The target was a bacterial cytoplasmic protein, and the site posed a mixed chemical problem. Most of it was loop, rich in acid: Glu41, Asp44, Asp48, Asp51 and Asp67 lay in or near it. Between these acids sat greasy patches, formed by Ile43, Leu60 and Val66 in loops and by Trp90 and Phe91 in a helix, with the basic Arg89 beside them. A binder therefore had to offer positive charge in some places, nonpolar surface in others, and polar groups for exposed loop backbone. All structures and binding effects described here were computed; none was measured.

Target sequence: MDLDLLRAHRHSADHREELLASERCGCFQCLAIFAPQAIGEWIDTPPDAPDDDAAGTTGLCPRCGVDALIGSASGFPIEREFLQAMRERWFGGG

The starting binder was an 83-residue minibinder. Its N-terminal loop ran over the target's Gln29, Arg89, Trp90 and Phe91. Its first helix carried Arg15, Ser16, Tyr19, Arg20 and Lys23 across the acidic loops, and Lys35 on its second helix reached the segment from Thr45 to Asp51. This design was the first baseline.

Starting binder sequence: QIYHYNPHRPEPGRRSFLYRISKLIASFLGIKFTKKNMKKYARVAEKAFERGVKLMRRRGKTSISEEEMRRIVKEVLREEGLL

This is the structural model for those sequences.
Amino acid sequence: MDLDLLRAHRHSADHREELLASERCGCFQCLAIFAPQAIGEWIDTPPDAPDDDAAGTTGLCPRCGVDALIGSASGFPIEREFLQAMRERWFGGG
Amino acid sequence: QIYHYNPHRPEPGRRSFLYRISKLIASFLGIKFTKKNMKKYARVAEKAFERGVKLMRRRGKTSISEEEMRRIVKEVLREEGLL
Repeated sequence: MDLDLLRAHRHSADHREELLASERCGCFQCLAIFAPQAIGEWIDTPPDAPDDDAAGTTGLCPRCGVDALIGSASGFPIEREFLQAMRERWFGGG
Repeated sequence: QIYHYNPHRPEPGRRSFLYRISKLIASFLGIKFTKKNMKKYARVAEKAFERGVKLMRRRGKTSISEEEMRRIVKEVLREEGLL
């Protein structure tokens, strides 16, 4: 359902705590599935935070580097089929 | 490596694209990659982003190589008198 894809997209930014609470994270650009500990770059640092990397709130995919991550703690299935549907909706399959 | 962005679905990919362009800008200018410097050169980053997107559209692609983006960023920096 397109509504599920729209709702899931809301869980792809400003979601550091949700990603870190997840068992699995998935990227809907490259379809990689990994544990949250694999995330090495975080963006969207709050204006009042120190300039170090600990302040970022949006995770980047460790494989492709795109801000396209969904964590299982969101309640959405972190599975290839769901991630493929998200990729088609937001990146056009390609 | 590869920069991914779909101009017809603007929300995913834009921020990571601009973030990586800002890293290239800091590298070419020999300055620290900080929040302050990202904001200072945000307009340069936006110009480079728009050129990269135009190139992707011309080619019918949703990606562009790091080598090509480095060239674009350098061009924009020279036009701005920063290189």

The first mutant combined R9K in the N-terminal loop with Y19I and K23R on the first helix. Its predicted effect was negative, so the baseline stood. In the baseline, Arg9 packed on the target's Arg89 and Trp90 and hydrogen-bonded to the backbone of Arg89, despite the like charge nearby. Tyr19 packed on Glu41, Ile43 and Leu60, and Lys23 formed a salt bridge with Glu41. The mutant had no reliable modelled placement, so its new contacts could not be read. Losing the tyrosine's aromatic ring may have contributed, but the three swaps were not separated.

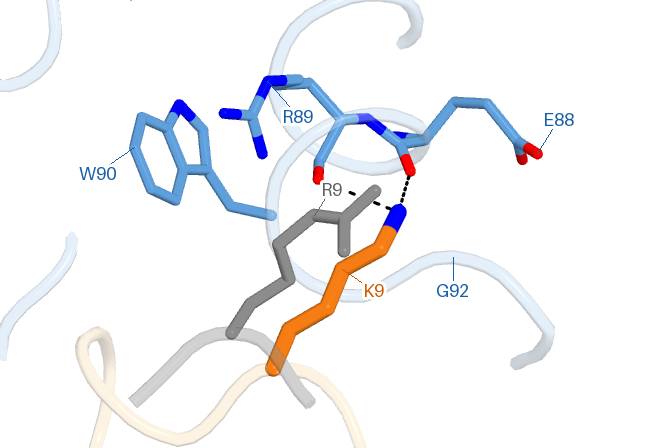
Close-up of R9K near the target's Glu88, Arg89, Trp90 and Gly92, with the old side chain in gray, the new one in orange and the target's residues in blue. Dashes in these pictures mark polar contacts in a single prediction; the description keeps to bonds found in a majority of the models.

H4S changed a single residue near the start of the N-terminal loop. It was predicted to be tolerated, with binding about equal to the baseline's, and was not carried forward. His4 had hydrogen-bonded to the target's Gln29 and packed on Gln29 and Val66; Ser4 packed on Gln29 and Phe91 instead. The smaller polar side chain probably found enough replacement contact to offset the lost hydrogen bond.

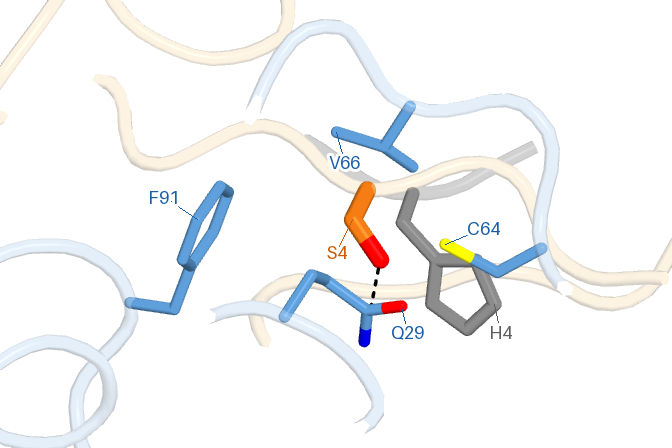
Close-up of H4S beside the target's Gln29, Cys64, Val66 and Phe91.

Another mutant paired K23R on the first helix with K35L on the second. The pair was expected to leave affinity much as it was, and the baseline was kept. Arg23 made only slight contact with the target's Glu41, where Lys23 had formed a salt bridge. Lys35 had packed on Thr45 and Asp51 and hydrogen-bonded to the backbone of Pro46, Pro47 and Ala49; Leu35 kept only the packing on Thr45. A leucine side chain cannot hydrogen-bond, so those bonds may have counted for little in the prediction, unless one swap masked the other.

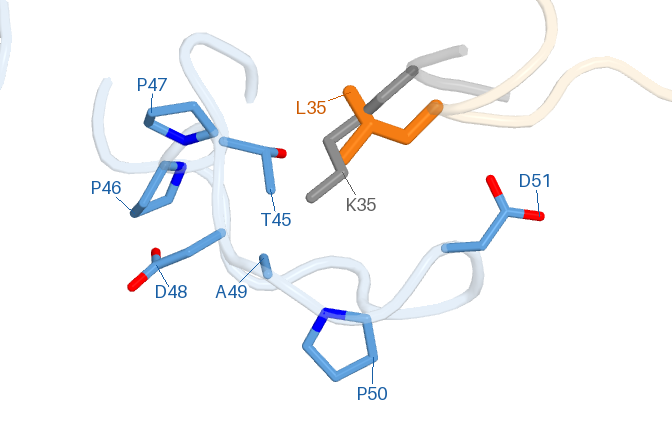
Close-up of K35L against the target's loop from Thr45 to Asp51.

R14Y and R20K, both on the first helix, were tested with T34I in the loop before the second. Together they came out level with the baseline, which stayed in place. Tyr14, like Arg14, only grazed the target's Asp67. Lys20 kept the packing on Gly65 and the hydrogen bond to its backbone, and added one to the backbone of Cys64. Ile34 packed on Asp51, which Thr34 had scarcely met. A nonpolar side chain against an acid is a poor chemical match, which may be why the added contact brought no visible benefit.

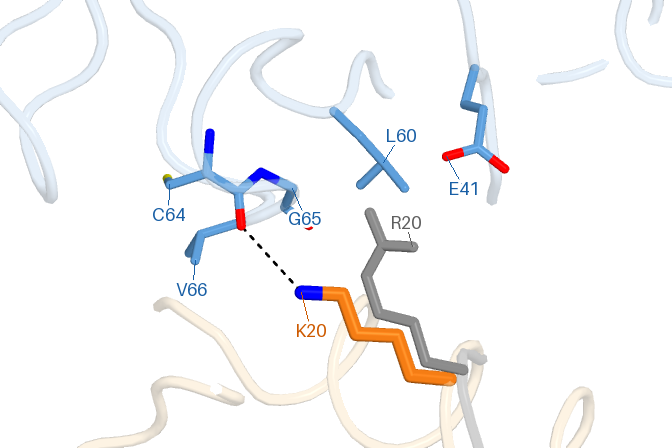
Close-up of R20K near the target's Glu41, Leu60, Cys64, Gly65 and Val66.

R9F, R20Q and K35A altered the N-terminal loop and both helices at once. The combination was predicted to be harmless, though no better than the baseline, and was set aside. Phe9 still packed on the target's Trp90 but lost the contacts with Arg89. Gln20 only brushed Glu41, Leu60 and Gly65, and Ala35 retained slight contact with Pro50 and Asp51 in place of the lysine's hydrogen bonds. Removing the like charge near Arg89 could have offset losses elsewhere, but the individual effects could not be told apart.

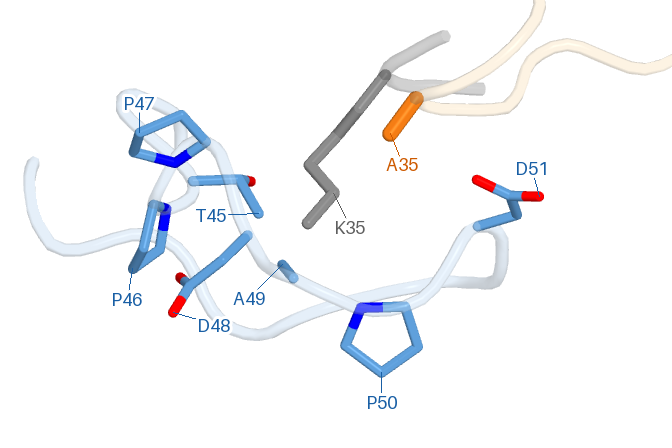
Close-up of K35A against the target's loop from Thr45 to Asp51.

R20I tested the middle of the first helix alone. Its predicted effect was neutral, and the baseline did not change. Arg20 had packed on the target's Gly65 and hydrogen-bonded to its backbone, whereas Ile20 held no lasting contact. Since isoleucine can neither carry charge nor hydrogen-bond through its side chain, the arginine's contacts here were probably worth little in the prediction.

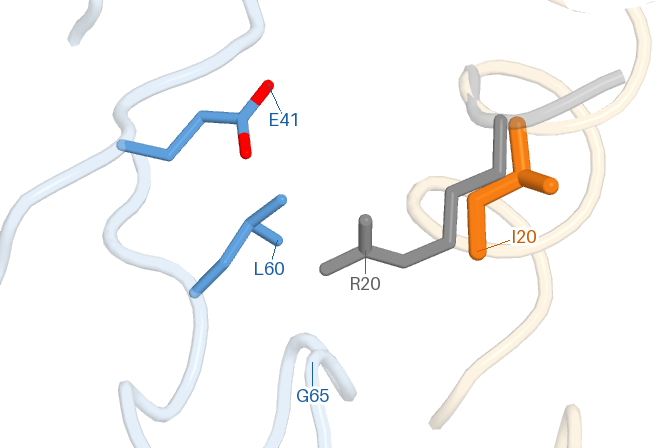
Close-up of R20I near the target's Glu41, Leu60 and Gly65.

R15A removed a positive charge one turn earlier on the same helix. The swap was predicted to be tolerated, neither ahead nor behind, and the baseline was retained. Arg15 had formed a salt bridge with the target's Asp44; Ala15 made only faint contact with Ile43, Asp44 and Asp67. Despite the good match of charge, this one bridge did not appear to be essential.

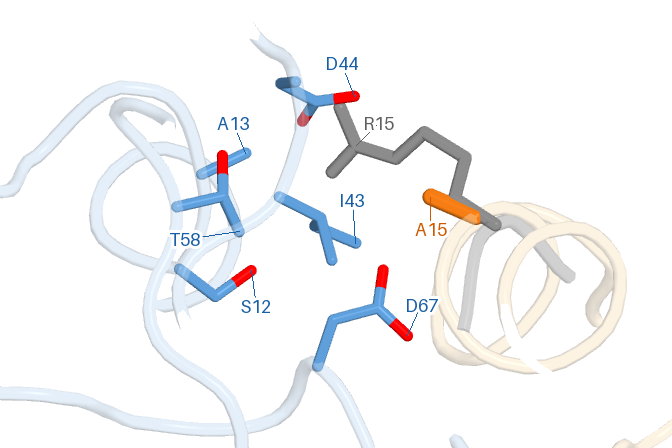
Close-up of R15A near the target's Ser12, Ala13, Ile43, Asp44, Thr58 and Asp67.

H4T in the N-terminal loop was joined by S16M and Y19V on the first helix. This mutant came out behind in the prediction and was dropped. Ser16 had packed on the target's Val66 and Asp67 and hydrogen-bonded to Asp67, through both its side chain and its backbone. Tyr19 had covered Glu41, Ile43 and Leu60, and His4 had met Gln29 and Val66. No trustworthy pose came with the new side chains. Methionine cannot replace serine's side-chain hydrogen bonds, a plausible contributor, though the blame could not be assigned among the three.

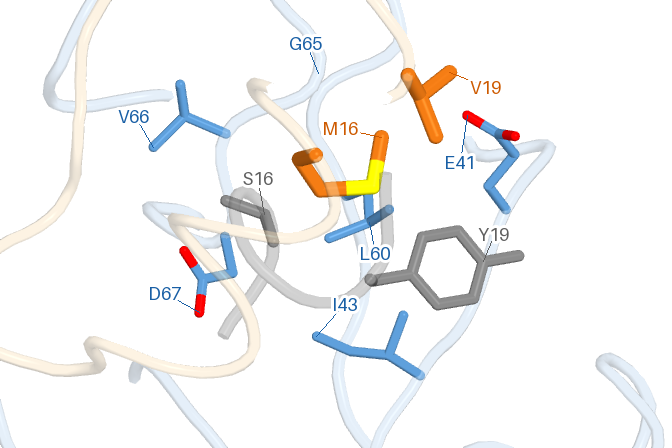
Close-up of S16M and Y19V near the target's Glu41, Ile43, Leu60, Gly65, Val66 and Asp67.

E11S in the N-terminal loop, S16N on the first helix and K35W on the second made up another mutant. It was predicted to be damaging, and the baseline remained as before. Glu11 had touched the target's His9 and Trp90 only lightly, while Ser16 and Lys35 had held Asp67 and the Thr45 to Asp51 segment through several hydrogen bonds. The mutant's modelled position was too uncertain to show what replaced them. The bulk of tryptophan may have suited the polar, acidic segment badly, but its effect was not isolated.

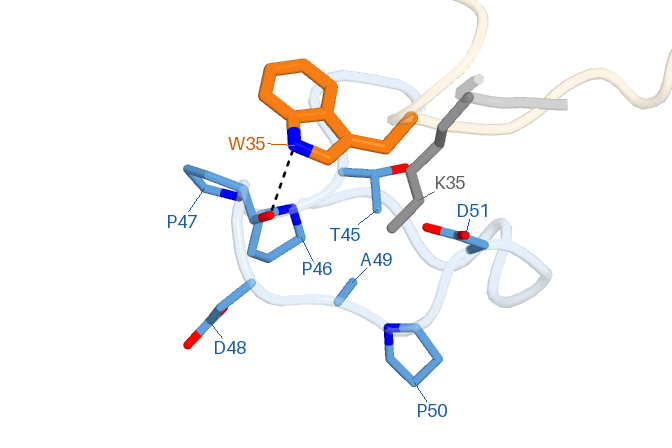
Close-up of K35W against the target's loop from Thr45 to Asp51.

R15K on the first helix was combined with T62K, in a loop farther along the binder. The pair was predicted to be advantageous and became the new baseline. Lys15 kept the salt bridge with the target's Asp44 and also packed on Asp44 and Ile43. Lys62 packed on Phe91 and Gly92, where Thr62 had only skimmed Gly94. Lys35 lost its hydrogen bond to the backbone of Pro47. The longer side chain at position 62 probably explains the wider reach there, but the gain belonged to the pair.

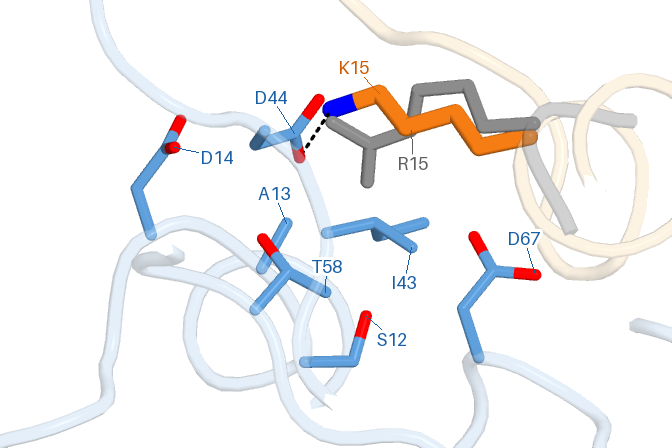
Close-up of R15K near the target's Ser12, Ala13, Asp14, Ile43, Asp44, Thr58 and Asp67.

H4Y returned to the N-terminal loop as a lone swap. It was expected neither to enhance nor to reduce affinity, and was not adopted. In the model of this baseline His4 had no stable contact, while Tyr4 packed on the target's Gln29 and Val66. The aromatic ring suited the nonpolar Val66, yet the extra contact did not register as a benefit.

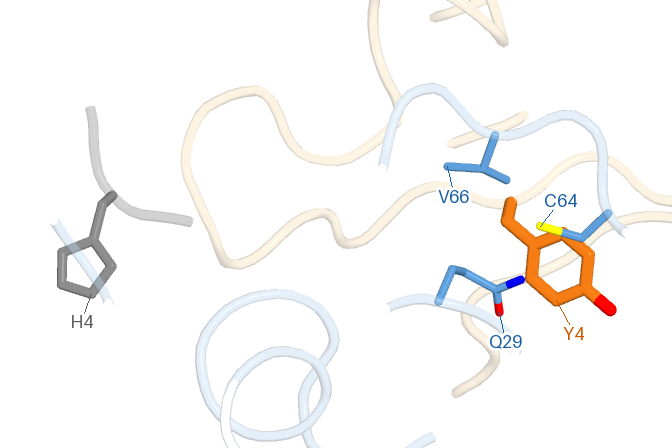
Close-up of H4Y near the target's Gln29, Cys64 and Val66, with the old binder laid onto the new pose.

R9N, also alone, replaced a charged side chain with a neutral polar one. This mutant came out ahead in the prediction and was taken as the baseline. Arg9 had no settled contact in the preceding model. Asn9 packed on the target's Trp90 and hydrogen-bonded to Arg89 and to the backbone of Arg89 and Trp90. Elsewhere, Asn6 gained a hydrogen bond to the backbone of Trp90, and Tyr19 packed on Glu41. Asparagine probably suited this spot because it could hydrogen-bond without setting a second positive charge beside Arg89.

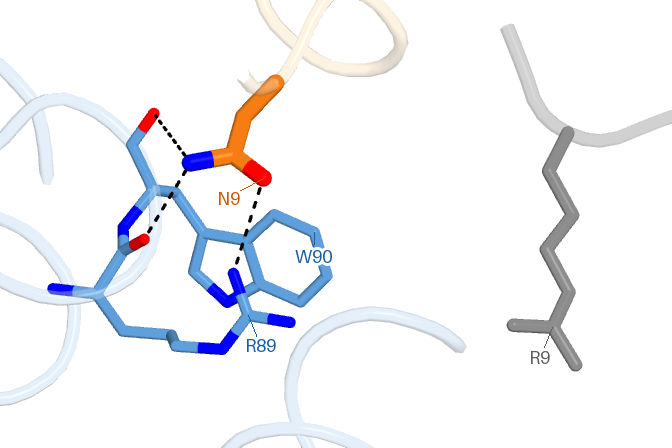
Close-up of R9N near the target's Arg89 and Trp90, with the old binder laid onto the new pose.

N9S and P12M in the N-terminal loop were tried with K15R on the first helix. The combination was expected to reduce affinity, and the baseline was left unaltered. Ser9 only grazed the target's Trp90, without the asparagine's hydrogen bonds. Met12 kept the proline's packing on Phe28, Trp90 and Phe91 and added His9, while Arg15 bridged both Asp44 and Asp67. However, Glu11 lost its packing on the target's His9, and Gly13 and Ser16 lost backbone hydrogen bonds to Asp67. Serine's shorter side chain may account for the loss at position 9; the share of each swap remained unknown.

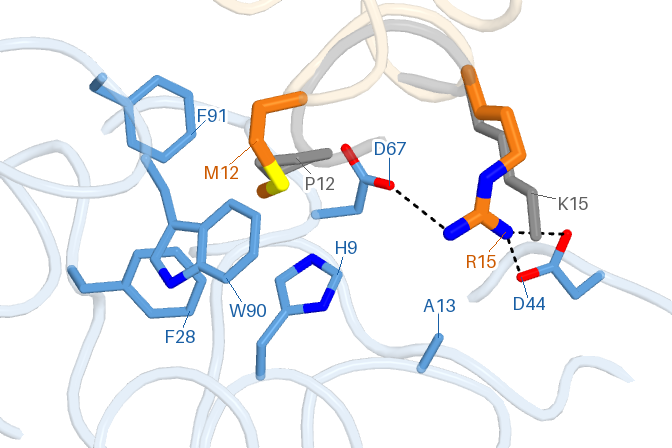
Close-up of P12M and K15R near the target's His9, Ala13, Phe28, Asp44, Asp67, Trp90 and Phe91.

Y5V was a single swap in the N-terminal loop, at a residue with no firm contact with the target. It was predicted to be helpful and was carried forward as the baseline. Val5 made only slight contact with the target's Phe91. Arg20 gained a salt bridge with Glu41, together with packing on Gly65 and a hydrogen bond to its backbone. Against this, Asn6 lost its hydrogen bond to the backbone of Trp90, and Asn9 lost those to the backbone of Arg89 and Trp90. With contacts both gained and lost, the model did not explain the improvement.

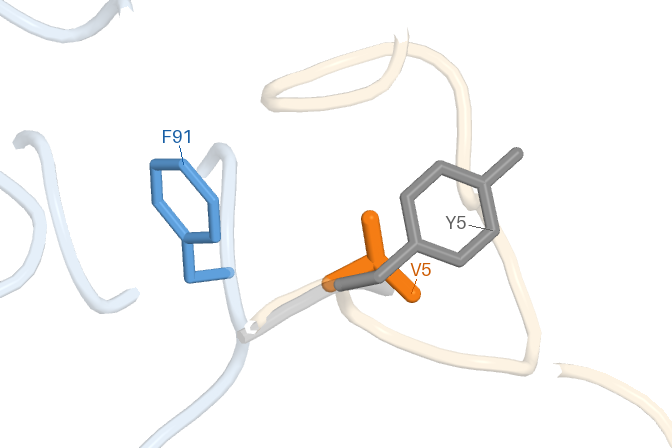
Close-up of Y5V beside the target's Phe91.

H4Y was tested again, now with K15R and R20H on the first helix. The predicted effect was positive, and the triple mutant became the baseline. His4 had contacted the target's Gln29 and Val66 in this baseline; Tyr4 packed on both and on Cys64. Arg15 bridged Asp44 and Asp67, where Lys15 had bridged only Asp44. His20 kept the hydrogen bond to the backbone of Gly65 but gave up the salt bridge with Glu41. Ser16 also lost packing on Leu60, and Lys35 lost packing on Pro46 and Pro47. An arginine between two acids is a sound charge match, but the benefit could not be pinned to any one swap.

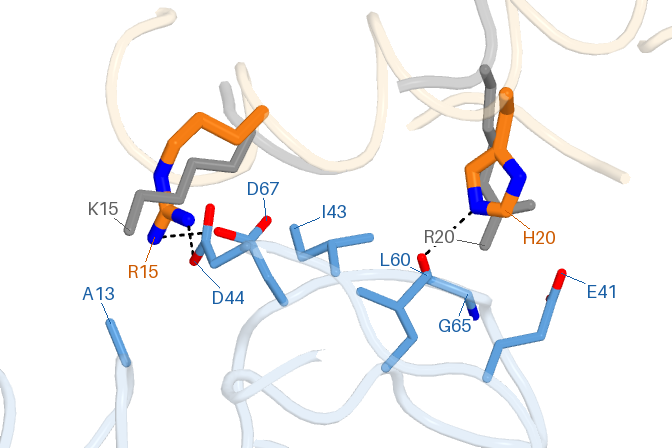
Close-up of K15R and R20H near the target's Ala13, Glu41, Ile43, Asp44, Leu60, Gly65 and Asp67.

F33L and T34S, in the loop before the second helix, were joined by K36S at the start of that helix. This mutant was predicted to be advantageous and replaced the baseline. Neither Phe33 nor Leu33 had a firm contact with the target, and residues 34 and 36 only brushed Asp51 both before and after. Nearby, Lys35 regained its hydrogen bond to the backbone of Pro47. That single change hardly accounts for the result, whose cause remained unclear.

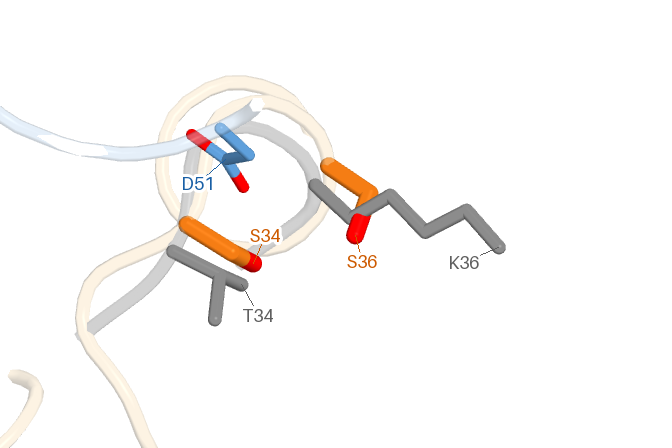
Close-up of T34S and K36S beside the target's Asp51.

This mutant was the best design overall, and its predicted binding was far stronger than that of the starting binder. It differed from the start by H4Y, Y5V, R9N, R20H, F33L, T34S, K36S and T62K; position 15 had returned to arginine.

Best binder sequence: QIYYVNPHNPEPGRRSFLYHISKLIASFLGIKLSKSNMKKYARVAEKAFERGVKLMRRRGKKSISEEEMRRIVKEVLREEGLL

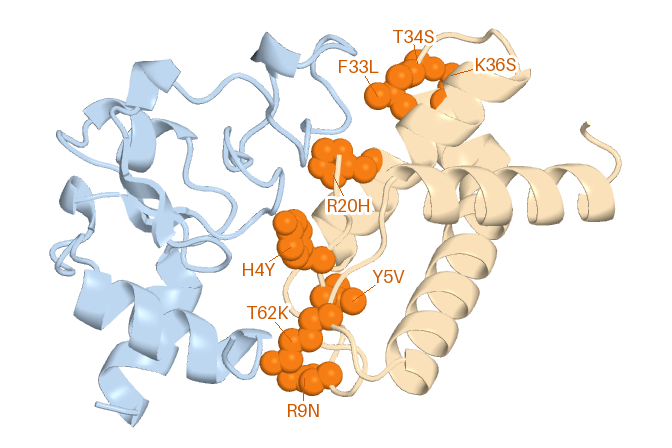
The whole final complex, with the target in pale blue, the binder in pale orange and the side chains that differ from the start as orange spheres.

For this target, the predictions favored a first helix that answered acid with positive charge and polar groups. In the final model, Arg15 bridged Asp44 and Asp67, Lys23 bridged Glu41, and Ser16 hydrogen-bonded to Asp67. Arginine and lysine both appeared at position 15 in improved designs, but alanine was tolerated, so charge there was useful rather than essential. Ser16 and Tyr19 were best kept: every mutant that changed either was predicted to be worse, although always alongside other swaps. Position 20 was permissive, accepting even isoleucine.

In the N-terminal loop, position 4 accepted serine or tyrosine, with tyrosine packing on Gln29, Cys64 and Val66 in the final model. Position 9, near Arg89, favored neutral, polar asparagine over arginine, although Asn9 showed no notable contact in the final model. Valine was favored over tyrosine at position 5 for reasons the contacts left open. Pro12 packed on Trp90 and Phe91, and its one replacement, methionine, occurred in a weaker combination.

Lys35 suited the exposed backbone from Pro46 to Ala49. Leucine and alanine were tolerated there in combinations, while tryptophan appeared only in a damaging one, so bulk was a risk there. A lysine at position 62 was a reasonable choice for reaching the backbone of Phe91 and Gly93, though its benefit was never separated from that of R15K. The predictions thus advised against crowding the acidic loops with large nonpolar groups, trading away Ser16 or Tyr19, or placing positive charge beside Arg89 without need.